# A nanobody against a clostridial single-stranded DNA-binding protein: contacts and substitutions at the interface

## The target and its site

The target was a single-stranded DNA-binding protein from Clostridia, possibly one domain of it; such proteins coat and protect exposed DNA strands. The binder was a nanobody of 121 residues. Every structure and every binding outcome below was computed, and none was measured in a laboratory. Residue numbers run sequentially along each chain, not by an antibody scheme.

Target sequence: MFVNKVVILGRLTKDPELRVTQNNVPVTSFTVAVNRRFDKDNADFISCIAWRKTAEFVAKYFNKGDMISLAGSLQTGKYEKDGQVHYTTDVNVEEVYFTGSKTETTEIEKHNDIDADMSGFMPMPNDDDLPF

Starting binder sequence: QVQLQESGGGLVQAGGSLRLSCAASRSIDSLMATNWYRQPPGMQRELVATITFNGRTKYADSVKGRFTISRDRARNTVYLQMNSLKPEDTGVYYCNAEYYPSSSGEPYNYWGQGTQVTVSS

Predicted structure:
């Protein structure tokens, strides 16, 4: 029995780009910035790779600055360039939690898009059906 | 698994406004995107507006500046505010929801029954 599990919540540092391998397999790589609890001026930049349906999902719905909640496993690798070996560690993304990236992110973007365009439309917090 | 019901269509004069509603039978927080499509008479269905779970919006060029998509999470409803309506906006308007049971799985698309919008000159 083996366990290799990573769960992270952070922000995308750039727009994910969907690519296709020579074997016609969708792939996207992206970096998630995760703030450190005791060092507000520093973040960890976690390299992530998604494949197939997960790659298509991330590339379609996420952009730079979006919060993303995901689970996956650490994958190590290496490559050689100019005679030097370079070691890598990436999160292989297995699941993205879209219900976990909900109210805070959506309300910010909803507010930016909706309230600017609709001077006569108001959120109705003062309706009788508030709050439950 | 998701039922969608459009309302708010009708007959309106050119230059007028309508607000379409799309009520969902489940929380719209579980939908990756909600879209409005329209089908003009004798033509194919075309995408009009999109709102994603992150609140990002996109519009067809023909409606930019006139139409606004929005949502009310408390009421599980997505709206399409249509201003400065033109006869070319006439058609059946459909609500569509993109649902992903998991990020690695196949997406599901749910469609409403449609609501007729007629813009008279």
């Amino acid at each position: 029995m083996f366990v290799n599990k990573v769960v992270i919540l952070g922000r995308l540092t750039k727009d994910p780009e969907l690519r296709v391998t020579q074997n016609n397999v969708p792939v996207t790589s992206f970096t998630v910035a995760v703030n450190r609890r005791f060092d507000k001026d520093n973040a960890d930049f976690i390299s992530c790779i998604a494949w197939r349906k997960t790659a298509e999902f991330v590339a379609k719905y996420f952009n730079k600055g979006d919060m993303i909640s995901l689970a996956g496993s650490l994958q190590t690798g290496k490559y050689e360039k100019d005679g030097q070996v370079h070691y890598t560690t990436d999160v292989n993304v297995e699941e993205v939690y879209f219900t976990g990236s909900k109210t805070e992110t959506t309300e910010i973007e909803k507010h930016n898009d909706i309230d600017a365009d609709m001077s006569g439309f108001m959120p109705m917090p003062n309706d009788d059906d508030l709050p439950f | 698994q998701v039922q969608l019901q459009e309302s708010g269509g009708g007959l309106v004069q050119a230059g007028g406004s309508l607000r379409l509603s799309c009520a969902a039978s489940r929380s719209i927080d579980s939908l990756m995107a909600t879209n409005w499509y329209r089908q003009p008479p004798g033509m194919q269905r075309e995408l009009v507006a999109t709102i994603t779970f992150n609140g990002r919006t996109k519009y067809a060029d023909s409606v930019k500046g006139r139409f606004t998509i929005s949502r009310d999470r408390a009421r599980n409803t997505v709206y399409l505010q249509m201003n400065s309506l033109k006869p070319e906006d006439t058609g059946v308007y459909y609500c569509n929801a993109e649902y992903y049971p998991s990020s690695s799985g196949e997406p599901y698309n749910y469609w409403g029954q449609g609501t007729q919008v007629t813009v008279s000159s």

The target's site combined a helix (Lys53, Thr54, Phe57, Lys60, Tyr61), strand residues Glu94 to Tyr97, and loops around Asn63 and Phe98 to Glu104. In the starting model, binder Met32 lay against target Phe57, Tyr61 and Phe98. Binder Arg56 paired with target Asp66, binder Glu98 with target Lys60, and binder Glu106 with target Lys53. Binder Ser103 hydrogen-bonded along the strand at target Glu95 and Val96.

## The third loop's Gly105 and the second loop's outer end

The first step was G105V, in the binder's third loop. The effect of this swap on binding was predicted to be neutral, and the starting design stayed the incumbent. Gly105 had only grazed target Lys53, and Val105 did the same in a shifted pose. A larger nonpolar side chain probably found little to touch here.

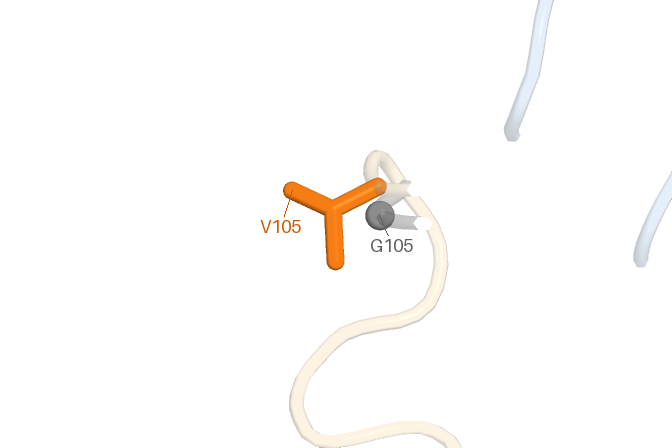
Close-up of G105V, with the old side chain gray and the new one orange; no target residue, which would be blue, is close enough to be drawn. The close-ups each come from a single predicted structure, whose polar contacts are dashed; a bond that most other predictions lack is treated as absent in the text.

Next came G105P at the same position. With this swap, binding was expected to decrease relative to the incumbent, which was kept. The modelling gave no dependable placement for the variant, so its contacts cannot be read. Proline's ring restricts the backbone in a way that valine does not, which may explain the difference.

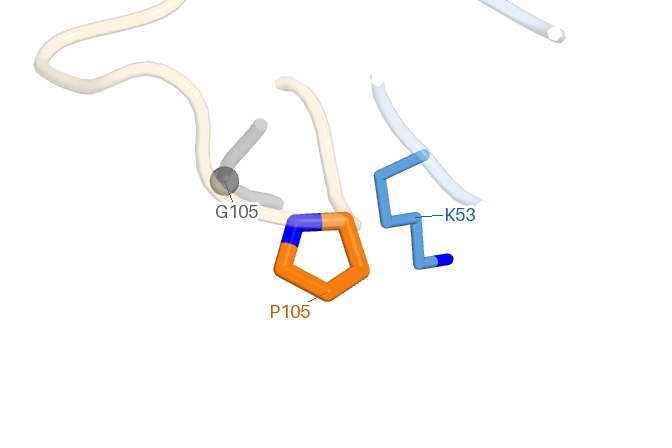
Close-up of G105P, laid onto the earlier design's pose, with target Lys53.

The following step was R56I, in the second loop. Predicted binding was weaker than the incumbent's, and Arg56 was retained. That arginine had hydrogen-bonded to target Asn63, rested against it, and formed a salt bridge with target Asp66. Isoleucine carries no charge and cannot form that salt bridge, a likely reason for the loss, although the variant's own pose was unresolved.

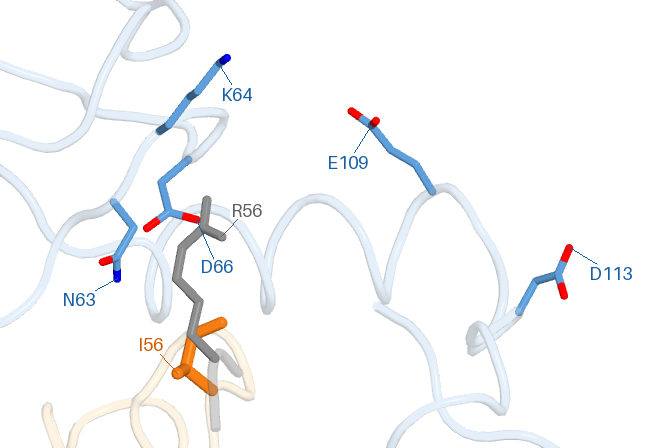
Close-up of R56I, with target Asn63, Lys64, Asp66, Glu109 and Asp113.

Consider T57V, one residue along. Relative to the incumbent, predicted affinity was neither raised nor lowered, and the swap was not carried forward. Neither Thr57 nor Val57 held a steady contact with the target, though the pose moved. Exchanging a polar side chain for a nonpolar one of similar size presumably matters little where nothing is touched.

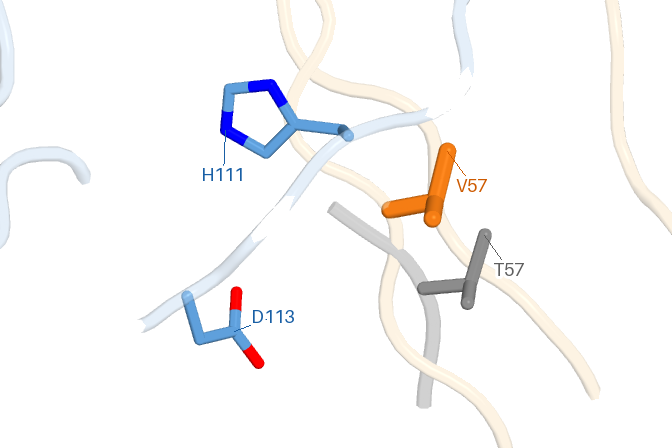
Close-up of T57V, with target His111 and Asp113.

## The second loop beside Tyr61, and the third loop's Ser104

At T52F, the modelled complex associated more readily than the incumbent, a plain gain, and the swap was carried forward. Thr52 had made no steady contact; Phe52 lay against target Tyr61. Binder Phe53 also reached Tyr61, binder Asn54 settled against target Asp66, and binder Ser102 hydrogen-bonded to target Glu95. An added aromatic surface beside an aromatic target residue is a plausible source of the improvement.

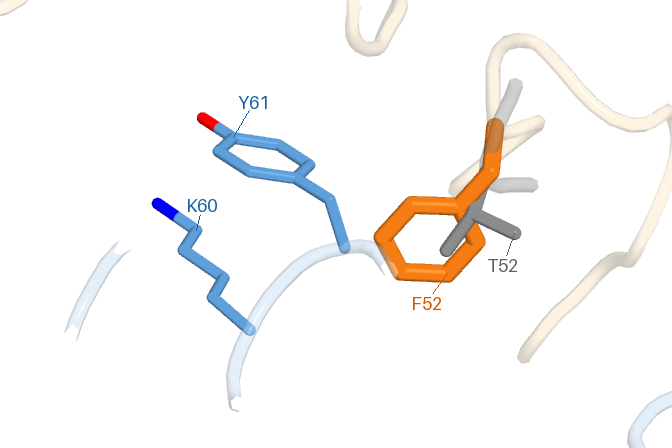
Close-up of T52F, with target Lys60 and Tyr61.

S104T then altered the third loop. Its effect on binding was predicted to be neutral, so the incumbent with Phe52 stood. Ser104 had skimmed target Lys53, Thr54 and Glu95; Thr104 skimmed Thr54 and Glu94. The pose shifted, and the hydrogen bond from Ser103's backbone to target Glu95 disappeared. The contacts do not show what offset that loss.

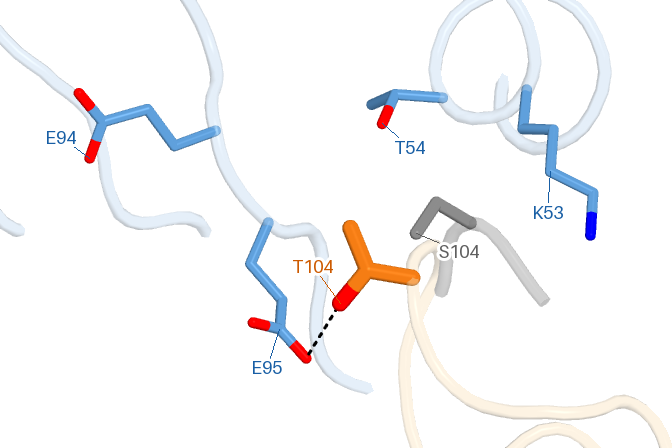
Close-up of S104T, with target Lys53, Thr54, Glu94 and Glu95.

R56T returned to the second loop. Binding was expected to decrease relative to the incumbent, and arginine stayed. In the incumbent, Arg56 rested against target Asn63, hydrogen-bonded to the backbone of target Lys64 and formed a salt bridge with target Asp66. Thr56 kept only a hydrogen bond to Asn63. Binder Asn54 gained a bond to Asn63 and binder Ser102 a contact with target Tyr97, but these evidently did not compensate. Threonine is polar yet uncharged, so the missing charge is again a reasonable explanation.

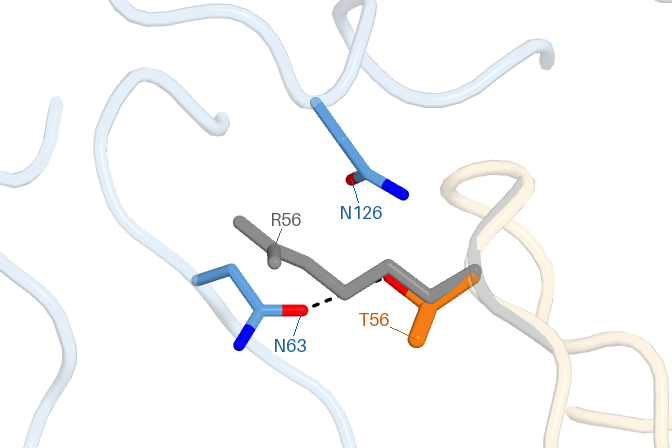
Close-up of R56T, with the old binder laid onto the new pose and target Asn63 and Asn126.

## Paired swaps across the three loops

The next step joined F52L with S103N. The double variant was predicted to bind far more weakly than the incumbent, which remained in place. Phe52 had covered target Tyr61, while Ser103 had touched target Phe57 and Val96 and hydrogen-bonded to Glu95 and Val96. Leucine is not aromatic and asparagine is bulkier than serine, so either swap could have hurt. No trustworthy pose emerged to separate them.

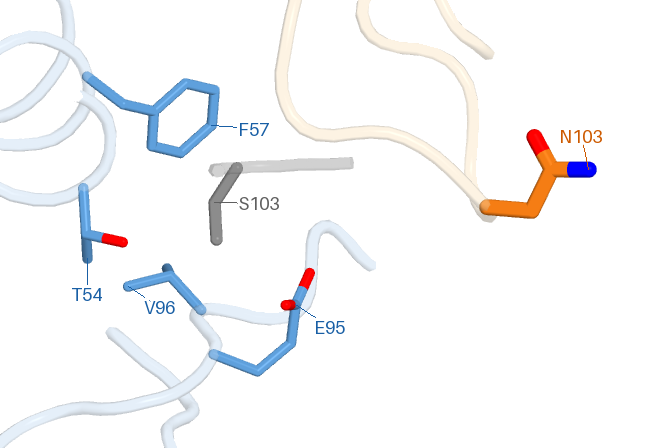
Close-up of S103N, laid onto the earlier design's pose, with target Thr54, Phe57, Glu95 and Val96.

F52V was then paired with E98Q. Relative to the incumbent, predicted affinity was greatly lowered, and neither swap was kept. Phe52's contact with target Tyr61 was at stake, as were Glu98's salt bridge to target Lys60 and hydrogen bond to Tyr61. Glutamine has no charge to pair with lysine, and valine is smaller than phenylalanine. The model was too uncertain to show how much each contributed.

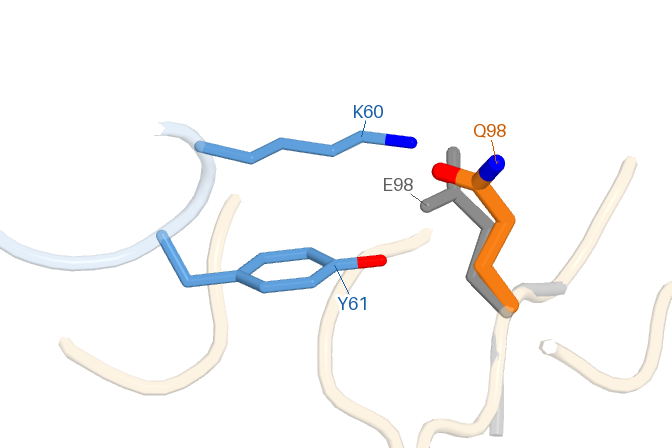
Close-up of E98Q, laid onto the earlier design's pose, with target Lys60 and Tyr61.

M32R came together with F52Y. This variant was modelled as associating far less readily than the incumbent, which again held. Met32 had sat among target Phe57, Tyr61 and Phe98, a largely aromatic patch where a charged arginine seems poorly suited. Phe52 had met Tyr61, and tyrosine would preserve the ring while adding a hydroxyl. With the pose unsettled, the fault cannot be assigned to either swap.

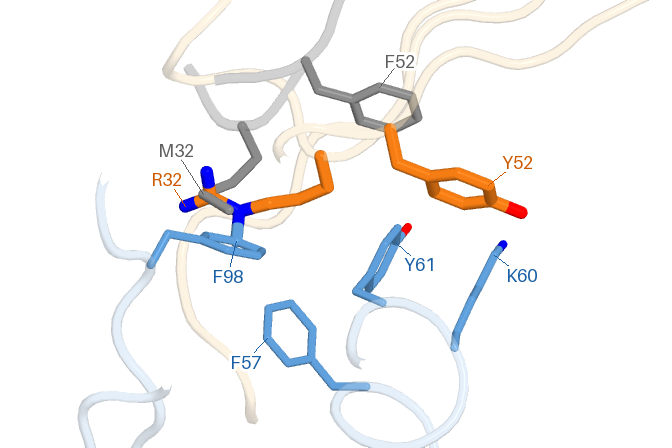
Close-up of M32R and F52Y, with target Phe57, Lys60, Tyr61 and Phe98.

## The third loop along Phe57, the strand and Phe98

Y100Q changed the third loop alone. Its effect on binding was predicted to be strongly favorable, and Gln100 joined Phe52 in the new incumbent. Tyr100 had leaned on target Phe57 and Tyr61; Gln100 touched only Phe57. As the pose shifted, binder Asn54 hydrogen-bonded to target Asn63, binder Pro101 formed a backbone-to-backbone hydrogen bond with target Phe98, and binder Ser102 met target Tyr97. The smaller side chain may have let the loop settle closer, but the contacts do not prove it.

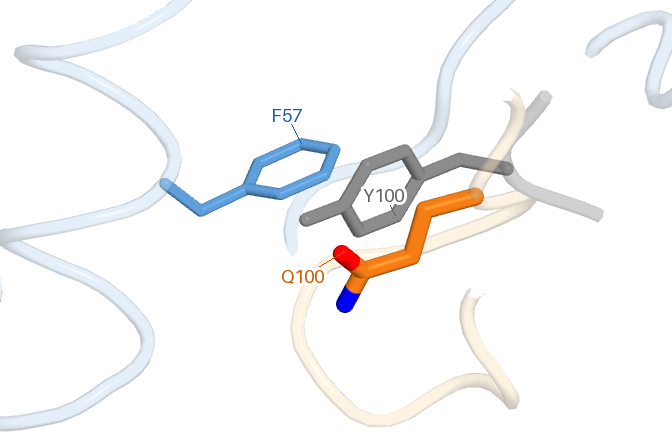
Close-up of Y100Q, with the old binder laid onto the new pose and target Phe57.

With S103I, binding was expected to decrease relative to the incumbent, and serine stayed. Ser103 had touched target Thr54, Phe57 and Val96, and had hydrogen-bonded to Glu95 and Val96 through both its side chain and its backbone. Ile103 added a contact with target Lys53 and kept the backbone-to-backbone bond with Val96, but lost the others. A nonpolar side chain cannot supply serine's hydrogen bonds, which probably outweighed the extra bulk.

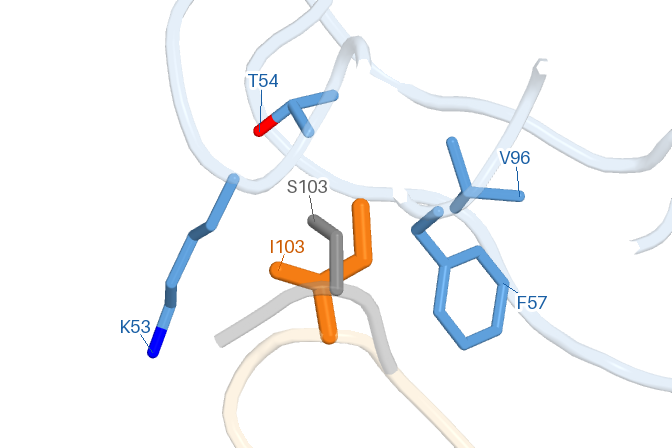
Close-up of S103I, with the old binder laid onto the new pose and target Lys53, Thr54, Phe57 and Val96.

R56L was combined with Q100W. Predicted binding was far weaker than the incumbent's, so both original residues were retained. Arg56 now formed a salt bridge with target Asp15, besides bonding to and resting on Asn63; Gln100 touched Phe57. Leucine removes the charge and tryptophan adds considerable bulk, but the pair left no reliable pose and their effects cannot be divided.

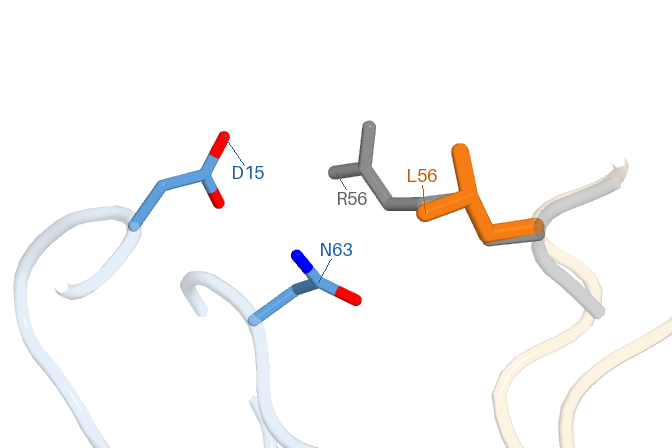
Close-up of R56L, laid onto the earlier design's pose, with target Asp15 and Asn63.

Consider F53P, in the second loop. Relative to the incumbent, predicted affinity was lowered, and Phe53 was kept. Phe53 had spread over target Tyr61, Phe62, Asp66, Phe98 and Ser101, with a backbone hydrogen bond to Ser101. Pro53 reached only Phe98 and Ser101, and Asn54's bond to target Asn63 vanished. Proline's smaller, nonaromatic side chain probably could not cover the same surface.

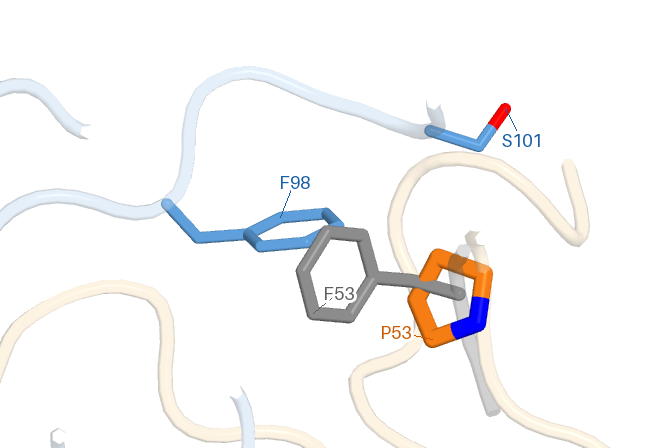
Close-up of F53P, with the old binder laid onto the new pose and target Phe98 and Ser101.

Y99P, in the third loop, was modelled as associating far less readily than the incumbent, which was left unchanged. Tyr99 had lain against target Phe98; Pro99 held no steady contact. Gln100 moved from target Phe57 to Phe98, Pro101 took up Phe57 but lost its backbone bond to Phe98, and Ser102 lost its hydrogen bond to Glu95. Loss of the aromatic side chain probably contributed, alongside this wider rearrangement.

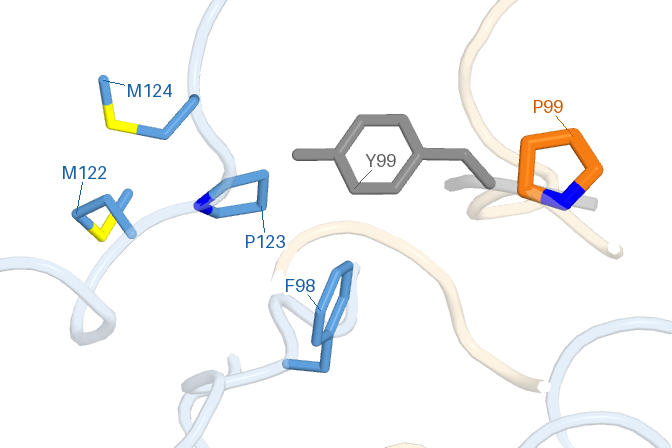
Close-up of Y99P, with target Phe98, Met122, Pro123 and Met124.

## The first loop and the strand-facing serine

L31Y altered the binder's first loop. Its effect on binding was predicted to be neutral, and Leu31 stayed. Both Leu31 and Tyr31 made only marginal contact with target Phe98. The pose shifted and Ser103's side-chain hydrogen bond to target Glu95 was lost, yet the prediction held level; the contacts do not explain why.

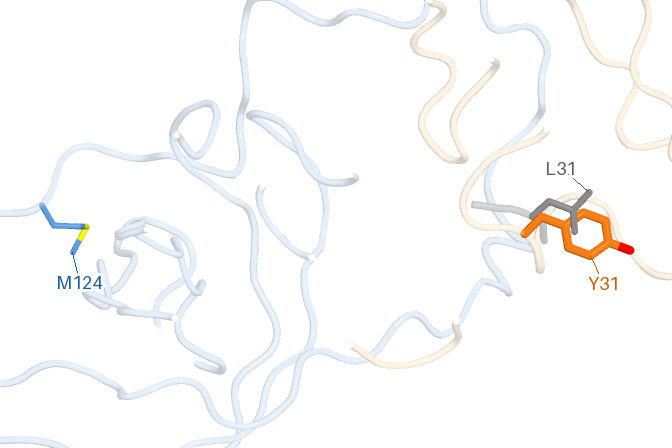
Close-up of L31Y, with target Met124.

S103L revisited the strand-facing serine. Binding was expected to decrease relative to the incumbent, and Ser103 was retained. Leu103 kept backbone hydrogen bonds to target Glu95 and Val96 but lost those made by serine's side chain. It touched Lys53 and Glu95 while giving up contact with Val96, and neighboring Ser102 lost its bond to Glu95. As with isoleucine, a nonpolar side chain could not replace serine's polar contacts.

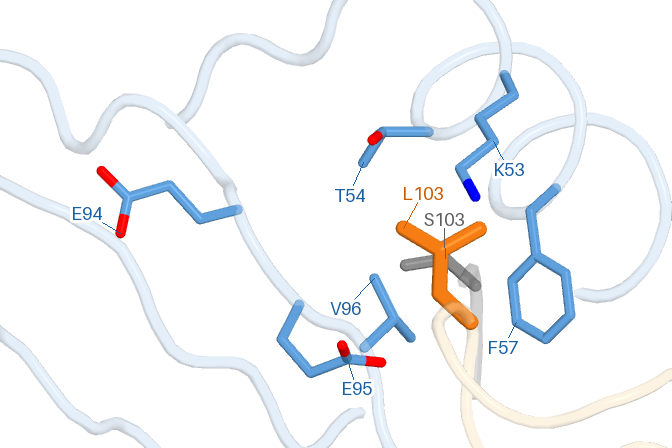
Close-up of S103L, with target Lys53, Thr54, Phe57, Glu94, Glu95 and Val96.

S30V was joined with M32L. The double variant was predicted to bind more strongly than the incumbent, a plain gain, and both swaps were carried forward. Val30 brushed target Phe98, Thr99 and Gly100, where Ser30 had brushed only Phe98. Leu32 kept Met32's contacts with Phe57, Tyr61 and Phe98. Nonpolar side chains plausibly suit this patch, but the two contributions were not separated.

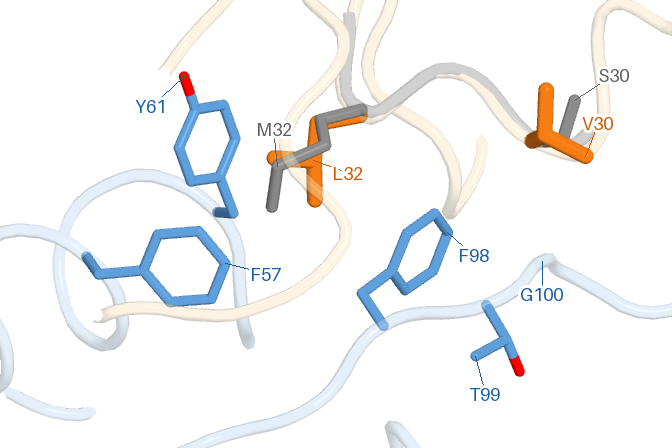
Close-up of S30V and M32L, with the old binder laid onto the new pose and target Phe57, Tyr61, Phe98, Thr99 and Gly100.

## The assembled interface and what the target wants

The overall best design carried S30V, M32L, T52F and Y100Q, and its predicted binding was far stronger than the start's.

Final binder sequence: QVQLQESGGGLVQAGGSLRLSCAASRSIDVLLATNWYRQPPGMQRELVATIFFNGRTKYADSVKGRFTISRDRARNTVYLQMNSLKPEDTGVYYCNAEYQPSSSGEPYNYWGQGTQVTVSS

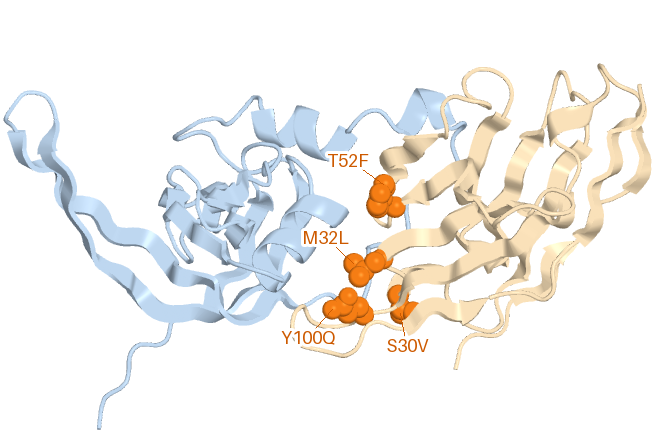
The whole final complex, with the target pale blue, the binder pale orange, and the side chains that differ from the start shown as orange spheres.

The predictions favor a binder that covers the target's aromatic patch and also hydrogen-bonds along its strand. At binder position 32, a nonpolar side chain facing Phe57, Tyr61 and Phe98 is favored, though both swaps tried there came with others. Phenylalanine at 52 is supported by its own gain; leucine, valine and tyrosine appeared only in losing pairs, so their individual effects remain open. Phenylalanine at 53 and tyrosine at 99 are worth keeping, since proline weakened predicted binding at each.

Position 56 favors arginine: isoleucine and threonine each lowered predicted binding, and leucine did so in a pair. Its charged partner varied between models, and the final one shows it only at Asn63. Glutamate at 98 offers a charge to Lys60, but its replacement was never tested alone. Position 100 favors glutamine over tyrosine; tryptophan was tried only alongside the loss of Arg56.

Position 103 wants a small polar residue. Serine bonds with Glu95 and Val96, and isoleucine and leucine were both predicted to be worse. Positions 31, 57 and 104 tolerated the single swaps tried, while 105 accepted valine but not proline. Overall, the predictions advise against greasy bulk at 103, loss of charge at 56, and proline at 53, 99 or 105.